Designing a minibinder against a Lokiarchaeota Roadblock/LAMTOR2 domain protein

The target is a Roadblock/LAMTOR2 domain-containing protein from Candidatus Lokiarchaeota.

Target sequence: MRFLKEKKEIKSSLEELLKNVMDDVKEIEAAQITADTGQALASILPSDVDDMRFAAITAALCSLSERAISEMGLGEMEQAYVKGKKGYILVLHAGEDQILTVSTTDKVKLAPILFKHYKPFNDDDENLISSEASL

Starting binder sequence: MAKLTDKEKIGLGAALIVKALILIAKIQDGQPVSIDSIKSTVELIRELAEQSKKPKLREYFEEMIKEIEELIKELEAQ

This is the structural model for those sequences.
Amino acid sequence: MRFLKEKKEIKSSLEELLKNVMDDVKEIEAAQITADTGQALASILPSDVDDMRFAAITAALCSLSERAISEMGLGEMEQAYVKGKKGYILVLHAGEDQILTVSTTDKVKLAPILFKHYKPFNDDDENLISSEASL
Amino acid sequence: MAKLTDKEKIGLGAALIVKALILIAKIQDGQPVSIDSIKSTVELIRELAEQSKKPKLREYFEEMIKEIEELIKELEAQ
């Protein structure tokens, strides 16, 4: 399927592409890609969910999770997983400076498959540090 | 791509990878999900890999595709 090419001719947007990803999985209630600044780069949410409030909540969750992992000397956070009675919120590093948040209403057992198979992109830390230094 | 930076490819790629893994988990749970929908998702990830100018990003997508395709083979063998 060529979703990327179809949108290039008009005005490609990350949100339209993310929406196409979500439309194939009805259990996904929300998907959001945020930058390391906490800003949403793409946000697909139910109409009754405030974009800015959700981004702030997930940024806070991510920040606290990073601090907890770091405080315990456990390296860097890779995934945060919040299970409710009717679904999950998954907060995943997409790369060093991006977070993917997905909310789903399904009871599907996601933890084993994500722990075994999902790996974030490891954007060379030296490149990121070098880019900041050459400011 | 002209409209997608490498940063945007990373975010979208992560969403596609997670979608593929969710679909696999749904099949493993016995839900009626077509393996073809996973394969279609893999093709979108492959398009991101082909469009990535950064070699490490292309290698990352190719590695994730290989991981997902191994899982598809396991599902098809069952």
């Amino acid at each position: 399927m060529r979703f990327l090419k179809e949108k290039k001719e008009i005005k490609s947007s990350l949100e339209e592409l993310l929406k196409n990803v979500m439309d194939d999985v009805k259990e996904i209630e929300a998907a959001q890609i945020t930058a390391d600044t906490g800003q949403a780069l793409a946000s697909i949410l139910p109409s009754d969910v405030d974009d800015m409030r959700f981004a702030a909540i997930t940024a806070a969750l991510c920040s606290l999770s990073e601090r907890a992992i770091s405080e315990m000397g456990l390296g860097e956070m890779e995934q945060a997983y919040v299970k409710g009675k009717k679904g999950y919120i998954l907060v995943l590093h997409a790369g060093e400076d991006q977070i993917l948040t997905v909310s789903t209403t399904d009871k599907v057992k996601l933890a084993p498959i994500l722990f075994k198979h999902y790996k974030p992109f490891n954007d060379d830390d030296e490149n990121l540090i070098s880019s900041e230094a050459s400011l | 791509m002209a409209k997608l930076t490498d940063k945007e490819k990373i975010g979208l790629g992560a969403a596609l990878i997670v979608k593929a893994l969710i679909l696999i988990a749904k099949i493993q749970d016995g839900q009626p999900v077509s393996i073809d929908s996973i394969k279609s998702t893999v093709e979108l990830i492959r398009e991101l890999a082909e469009q990535s100018k950064k070699p490490k990003l292309r290698e990352y997508f190719e590695e994730m595709i290989k991981e997902i395709e191994e899982l598809i083979k396991e599902l098809e063998a069952q």

All structures and binding effects here come from computer prediction, not laboratory measurement.

Trial 1. A2P/K19A: a better predicted binder than the start. Binder P2 now rests against target L17, where alanine made no steady contact. Binder A19 keeps touching target V25 but gives up the lysine's contact with V21 and salt bridge to D24. That bridge seems dispensable, although neither swap can be credited alone. This design becomes the reference, the running best on which swaps are made.

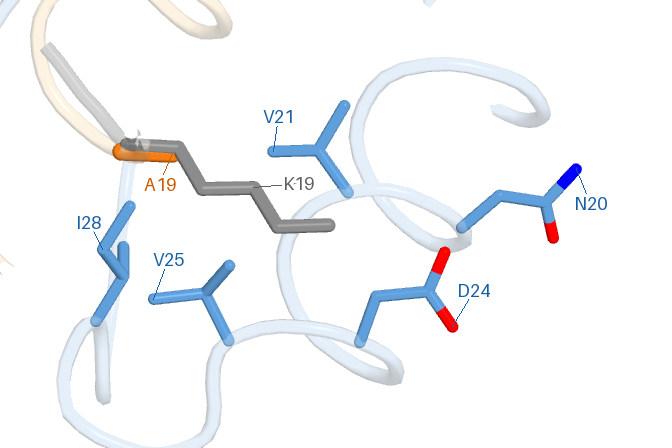
K19A beside target V21, D24 and V25, with the old side chain gray, the new one orange and target residues blue. Only one of the repeated predictions is pictured each time, with dashes for its possible hydrogen bonds; a bond that most other predictions lack is treated as absent in the text.

Trial 2. Following K7T/K26S/P55G, predicted binding is essentially unaltered. Binder T7 retains a backbone hydrogen bond to target Q98 but loses the salt bridge to D97. Binder S26 replaces salt bridges to target E27 and D106 with a hydrogen bond to E27, and position 55 stays off the interface. These charge pairs may add little, or new polar contacts elsewhere may compensate. The reference stands.

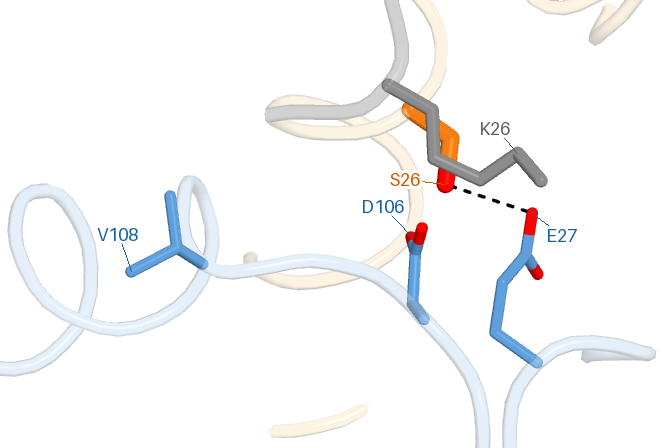
K26S with target E27, D106 and V108.

Trial 3. I10F/L57Y/L71H is expected to weaken binding greatly. Binder F10 still meets target A94 and F121 and adds G95, while binder Y57 and H71 form hydrogen bonds to target E96 and H117, respectively. The contacts do not explain the loss, though two new rings near target F121 could crowd it. The swaps are dropped.

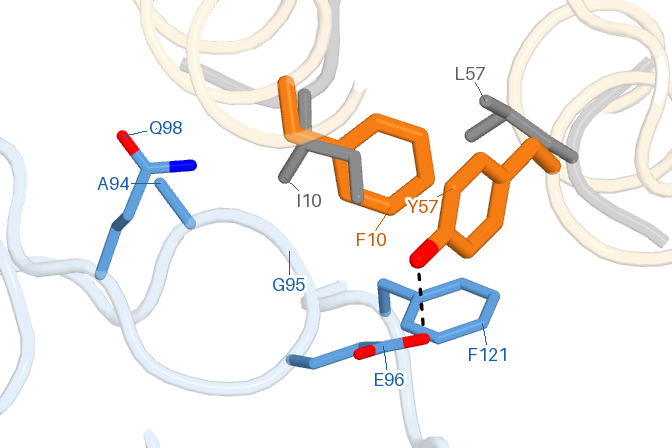
I10F and L57Y near target A94, G95, E96 and F121.

Trial 4. Predicted binding verdict, E8Q/L21A/L71P in the binder: worsened. Binder L21, in helix 1, lies against target I113, L114, H117 and Y118, whereas alanine reaches only L114. Binder P71 hardly meets target H117 and may distort helix 3, while binder Q8 preserves the contact with target L14. Lost hydrophobic packing is a plausible cause, and the reference is kept.

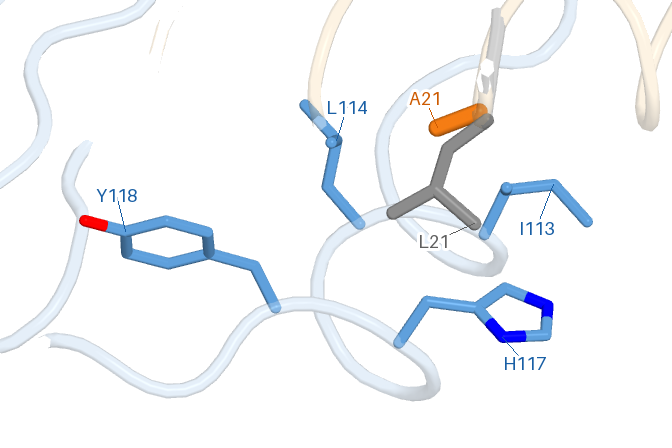
L21A facing target I113, L114, H117 and Y118.

Trial 5. I17V/L21F/T41Y: a better binder, by prediction. Binder V17 still touches target Y118, and binder F21 presents a broader surface to the residues that leucine met. In helix 2, where threonine had no steady partner, binder Y41 covers target V21 and V25 and hydrogen bonds to D24. Either ring could account for the gain. All three swaps carry forward into the new reference.

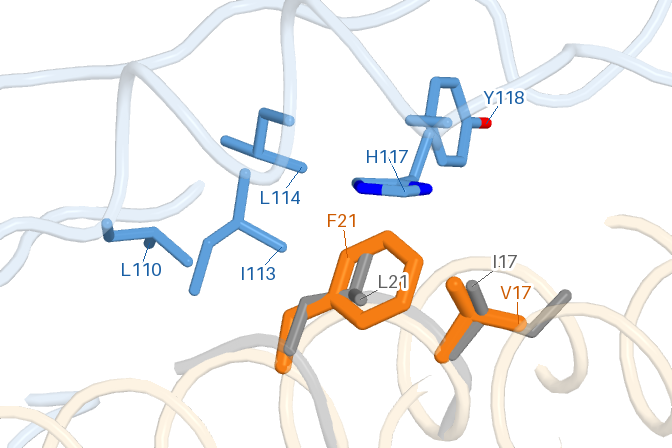
L21F and I17V with target I113, L114, H117 and Y118.

Trial 6. Following L4Y/K56R, predicted binding is sharply reduced. In the binder's opening loop, Y4 meets target S13 instead of L17, and binder P2 also loses L17. Binder R56 only grazes target F121 and D123, against which lysine lay. Both ends of the interface appear to loosen, so the blame cannot be assigned. Neither swap is kept.

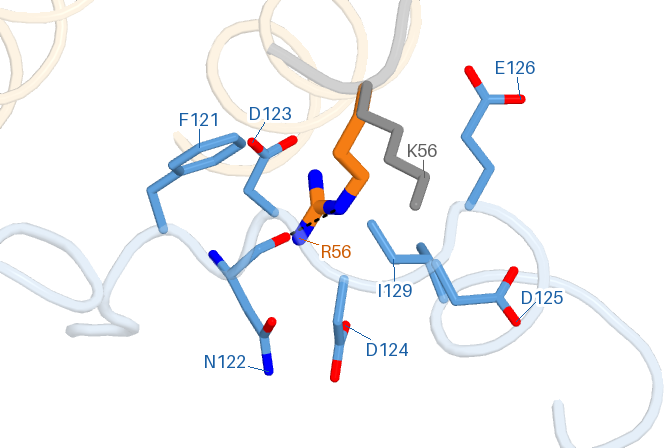
K56R near target F121, D123 and D125.

Trial 7. L4I/M64I/E67M is expected to leave binding about as is. Binder I4 holds target L17 and adds S13, suggesting that a similar aliphatic side chain serves here. Binder position 64 remains marginal. Binder M67 exchanges a hydrogen bond to target H117 for packing against it, so that bond seems replaceable. The reference is unchanged.

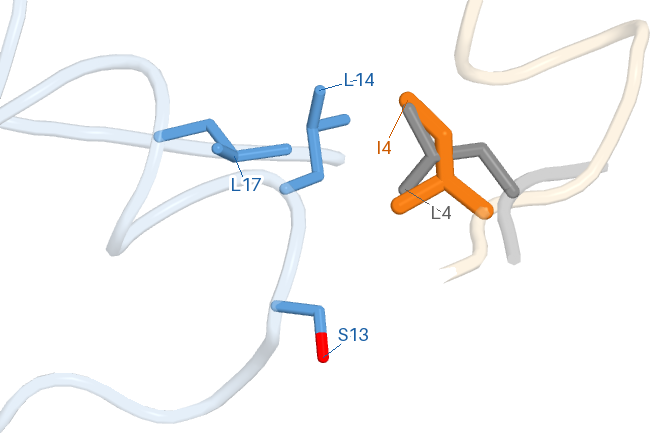
L4I with target S13, L14 and L17.

Trial 8. Predicted binding verdict, F21L/I22F/K26A in the binder: greatly worsened. Binder L21 lacks the ring's contact with target L114. Binder F22 reaches target V108 but leaves E27, and binder A26 forfeits its salt bridge to E27. The result fits a preference for phenylalanine at 21, but the bulkier residue at 22 or the shorter one at 26 could matter as much. The swaps are discarded.

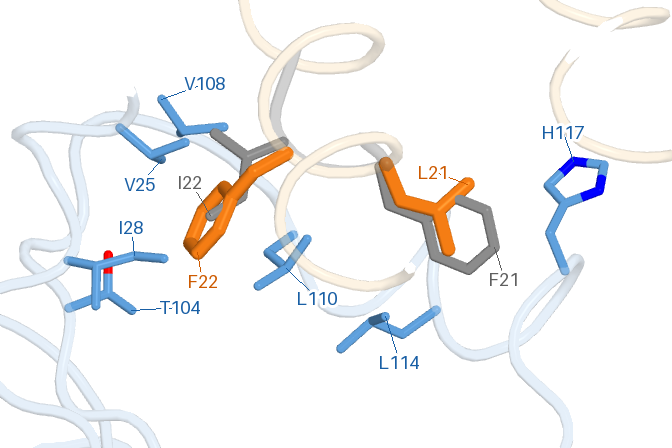
I22F and F21L among target V25, I28, V108, L110 and L114.

Trial 9. L12E/I22M/A25P: a far worse predicted binder, with a shifted pose. Binder E12 puts a charge against the nonpolar target L14 and L17, and binder M22 loses target E27 and L110 while gaining V108 and I113. Binder P25 meets target K109 and P112, but proline cannot donate a backbone hydrogen bond and may disturb helix 1. The reference stays.

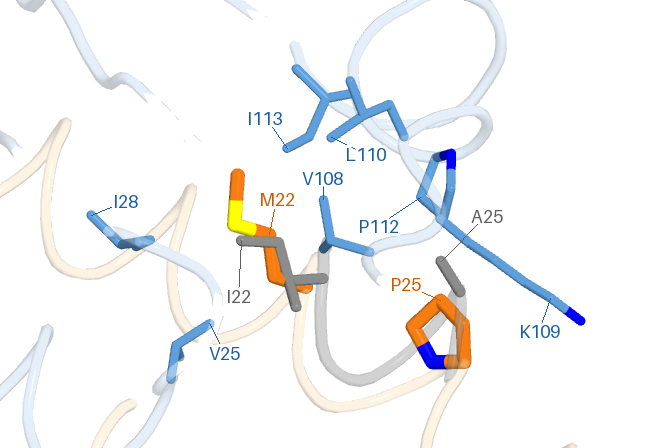
I22M and A25P near target V25, V108, K109, L110, P112 and I113.

Trial 10. Following L4F/L12Q/K54Y, binding is predicted to be much reduced. Binder F4 has no steady partner and, like tyrosine earlier, fails to hold target L17. Binder Q12 remains against target L14 and L17, but its amide probably suits them less than leucine does. Binder position 54 is peripheral before and after. None of these swaps is retained.

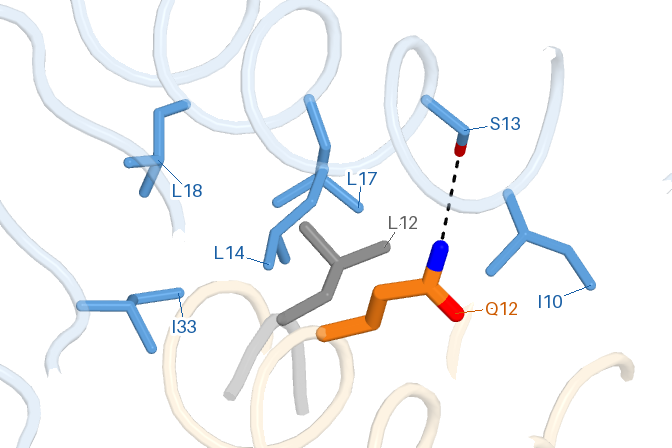
L12Q beside target L14, L17 and L18.

Trial 11. L4D/V18K/A19E is expected to weaken binding severely, and no reliable pose emerges. In the reference, binder L4 touches target L17, binder V18 lies near target L92, L100 and L110, and binder A19 near target V21, V25 and I28. Placing charges in these nonpolar surroundings probably costs too much lost hydration, although the start accommodates lysine at 19. The reference holds.

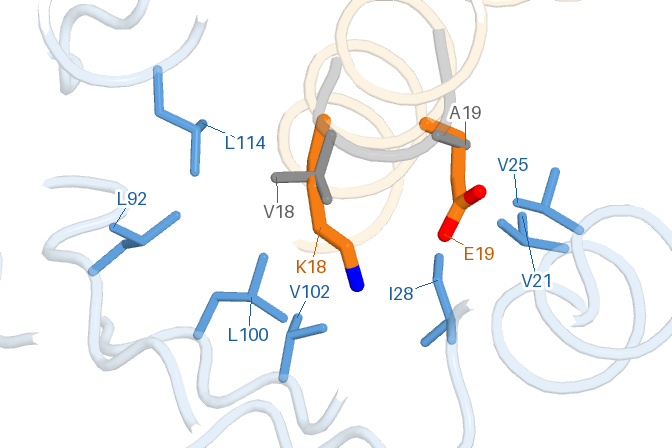
V18K and A19E laid onto the reference pose, near target V21, V25, I28, L92 and L100.

Trial 12. Predicted binding verdict, E8D/I10Q/K26A in the binder: much worsened. The shorter binder D8 scarcely reaches target L14. Binder Q10 keeps target F121, adds G95 and hydrogen bonds to the E96 backbone, but leaves A94 and Q98. Binder A26 again loses the bridge to target E27. The new hydrogen bond apparently cannot offset these losses, and the variant is set aside.

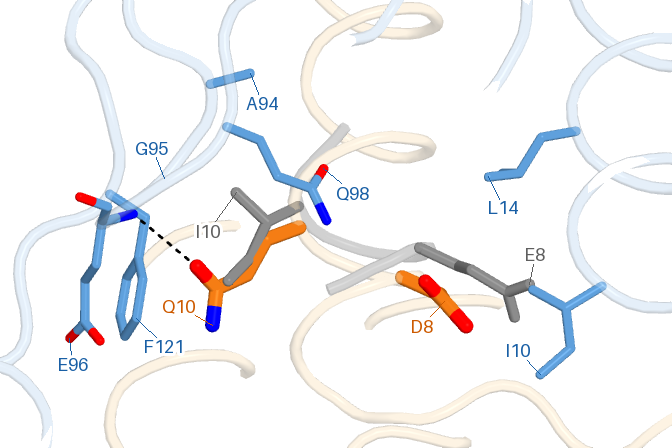
I10Q and E8D with target L14, A94, E96, Q98 and F121.

Trial 13. E8D/L12M/A19Q: a much worse binder in the prediction, which finds no dependable pose. In the reference, binder E8 and L12 both touch target L14, and binder A19 sits near target V21 and V25. Methionine is nonpolar, so position 12 may need leucine's shape as well as its hydrophobicity, but either other swap could be responsible. The reference remains.

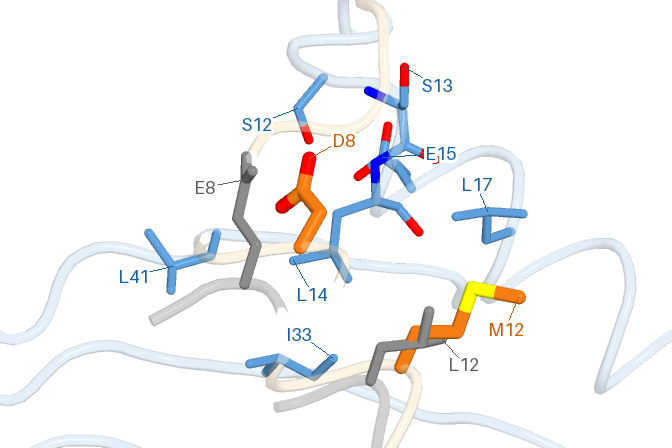
L12M and E8D superimposed on the reference pose, near target S13, L14 and L17.

Trial 14. Following Y60L/E67D, predicted binding is reduced. Binder Y60, in helix 3, lies along target K119, P120 and F121 and hydrogen bonds to the K119 backbone. Leucine keeps only F121. Binder D67 loses the hydrogen bond to target H117, but methionine did without it in trial 7, making the missing tyrosine the likelier cause. Both swaps are dropped.

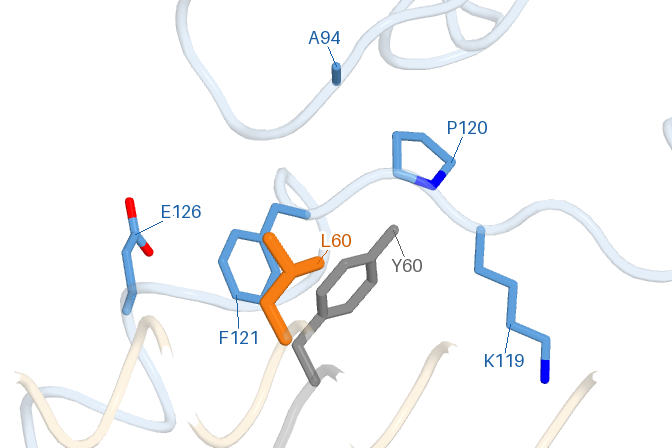
Y60L beside target K119, P120 and F121.

Trial 15. K56M/E59S is expected to leave binding roughly unchanged. Binder M56 stays on target F121 and trades D123 for L128, while binder position 59 has no steady contact in either form. Position 56 seems to need its packing against target F121 more than its charge. The reference is retained.

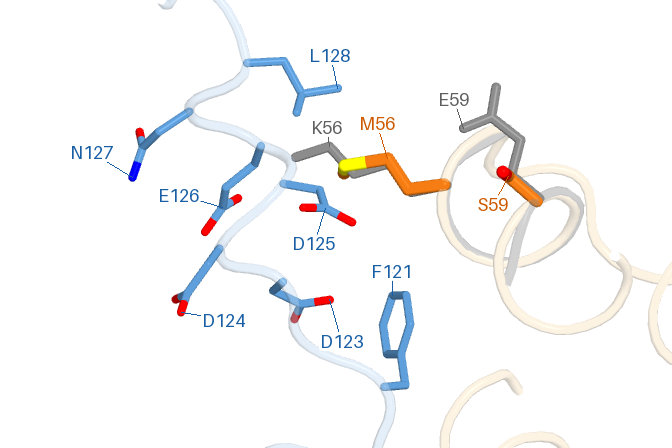
K56M and E59S near target F121, D123 and L128.

Trial 16. Predicted binding verdict, K3N/I10Q/M64R in the binder: worsened. Binder position 3 stays clear of the target. Binder Q10 again gives up target A94 and Q98, keeping only F121, and binder R64 brings a positive charge close to target K119. Poorer packing and repulsion may both contribute, and the swaps are not adopted.

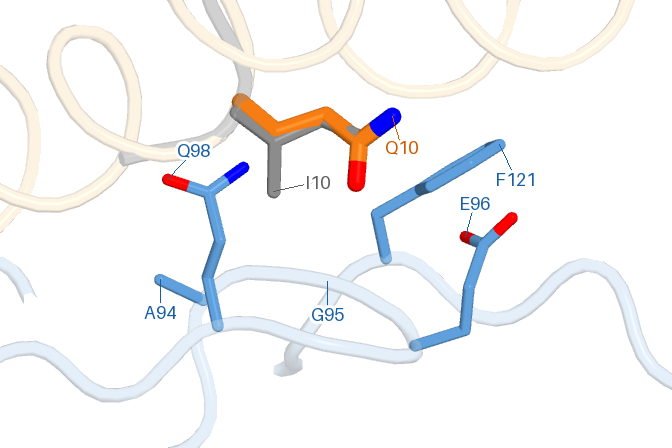
I10Q with target A94, Q98 and F121.

Trial 17. Y41W/E59S: a worse predicted binder. Binder W41 still covers target V21 and V25, but touches D24 without hydrogen bonding to it. Binder S59 makes no steady contact and was tolerated in trial 15, so losing tyrosine's hydroxyl or shape is the probable cause. The reference is kept.

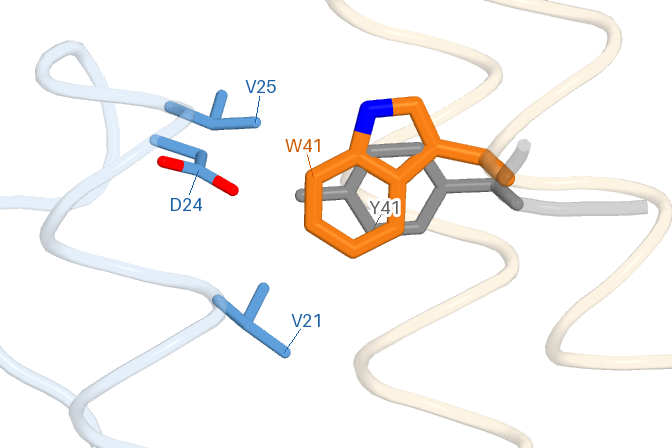
Y41W against target V21, D24 and V25.

The best design overall comes from trial 5. It carries A2P/I17V/K19A/L21F/T41Y and is predicted to bind far better than the start, with a confidently modelled interface.

Final binder sequence: MPKLTDKEKIGLGAALVVAAFILIAKIQDGQPVSIDSIKSYVELIRELAEQSKKPKLREYFEEMIKEIEELIKELEAQ

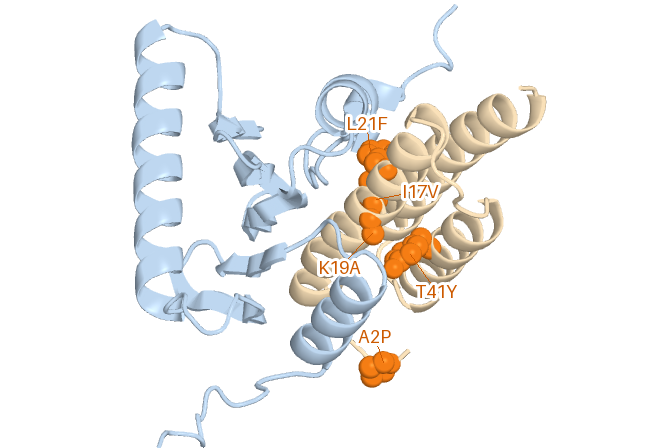
The final complex, with the target pale blue, the binder pale orange and side chains that differ from the start as orange spheres.

The predictions favor nonpolar packing along binder helix 1, supported by tyrosines on the other helices, though most swaps were assessed only in combination. Binder F21 suits the surface formed by target I113, L114, H117 and Y118. Binder Y41 and Y60 each pair packing with a hydrogen bond, the first around target V21, D24 and V25, the second along target K119 to F121. Aliphatic residues are favored elsewhere: leucine or isoleucine at binder position 4 and leucine at 12 against target L17, isoleucine at 10 against target A94 and F121, and isoleucine at 22 against target V25, I28 and L110. Binder positions 7, 56, 59 and 67 tolerate some uncharged replacements.

The predictions disfavor rings at binder positions 4, 10 and 22, polar or charged replacements at 10, 12 and 18, prolines at 25 and 71, and a positive charge beside target K119. They also favor keeping binder E8 and A19, and avoiding alanine at 21 and 26.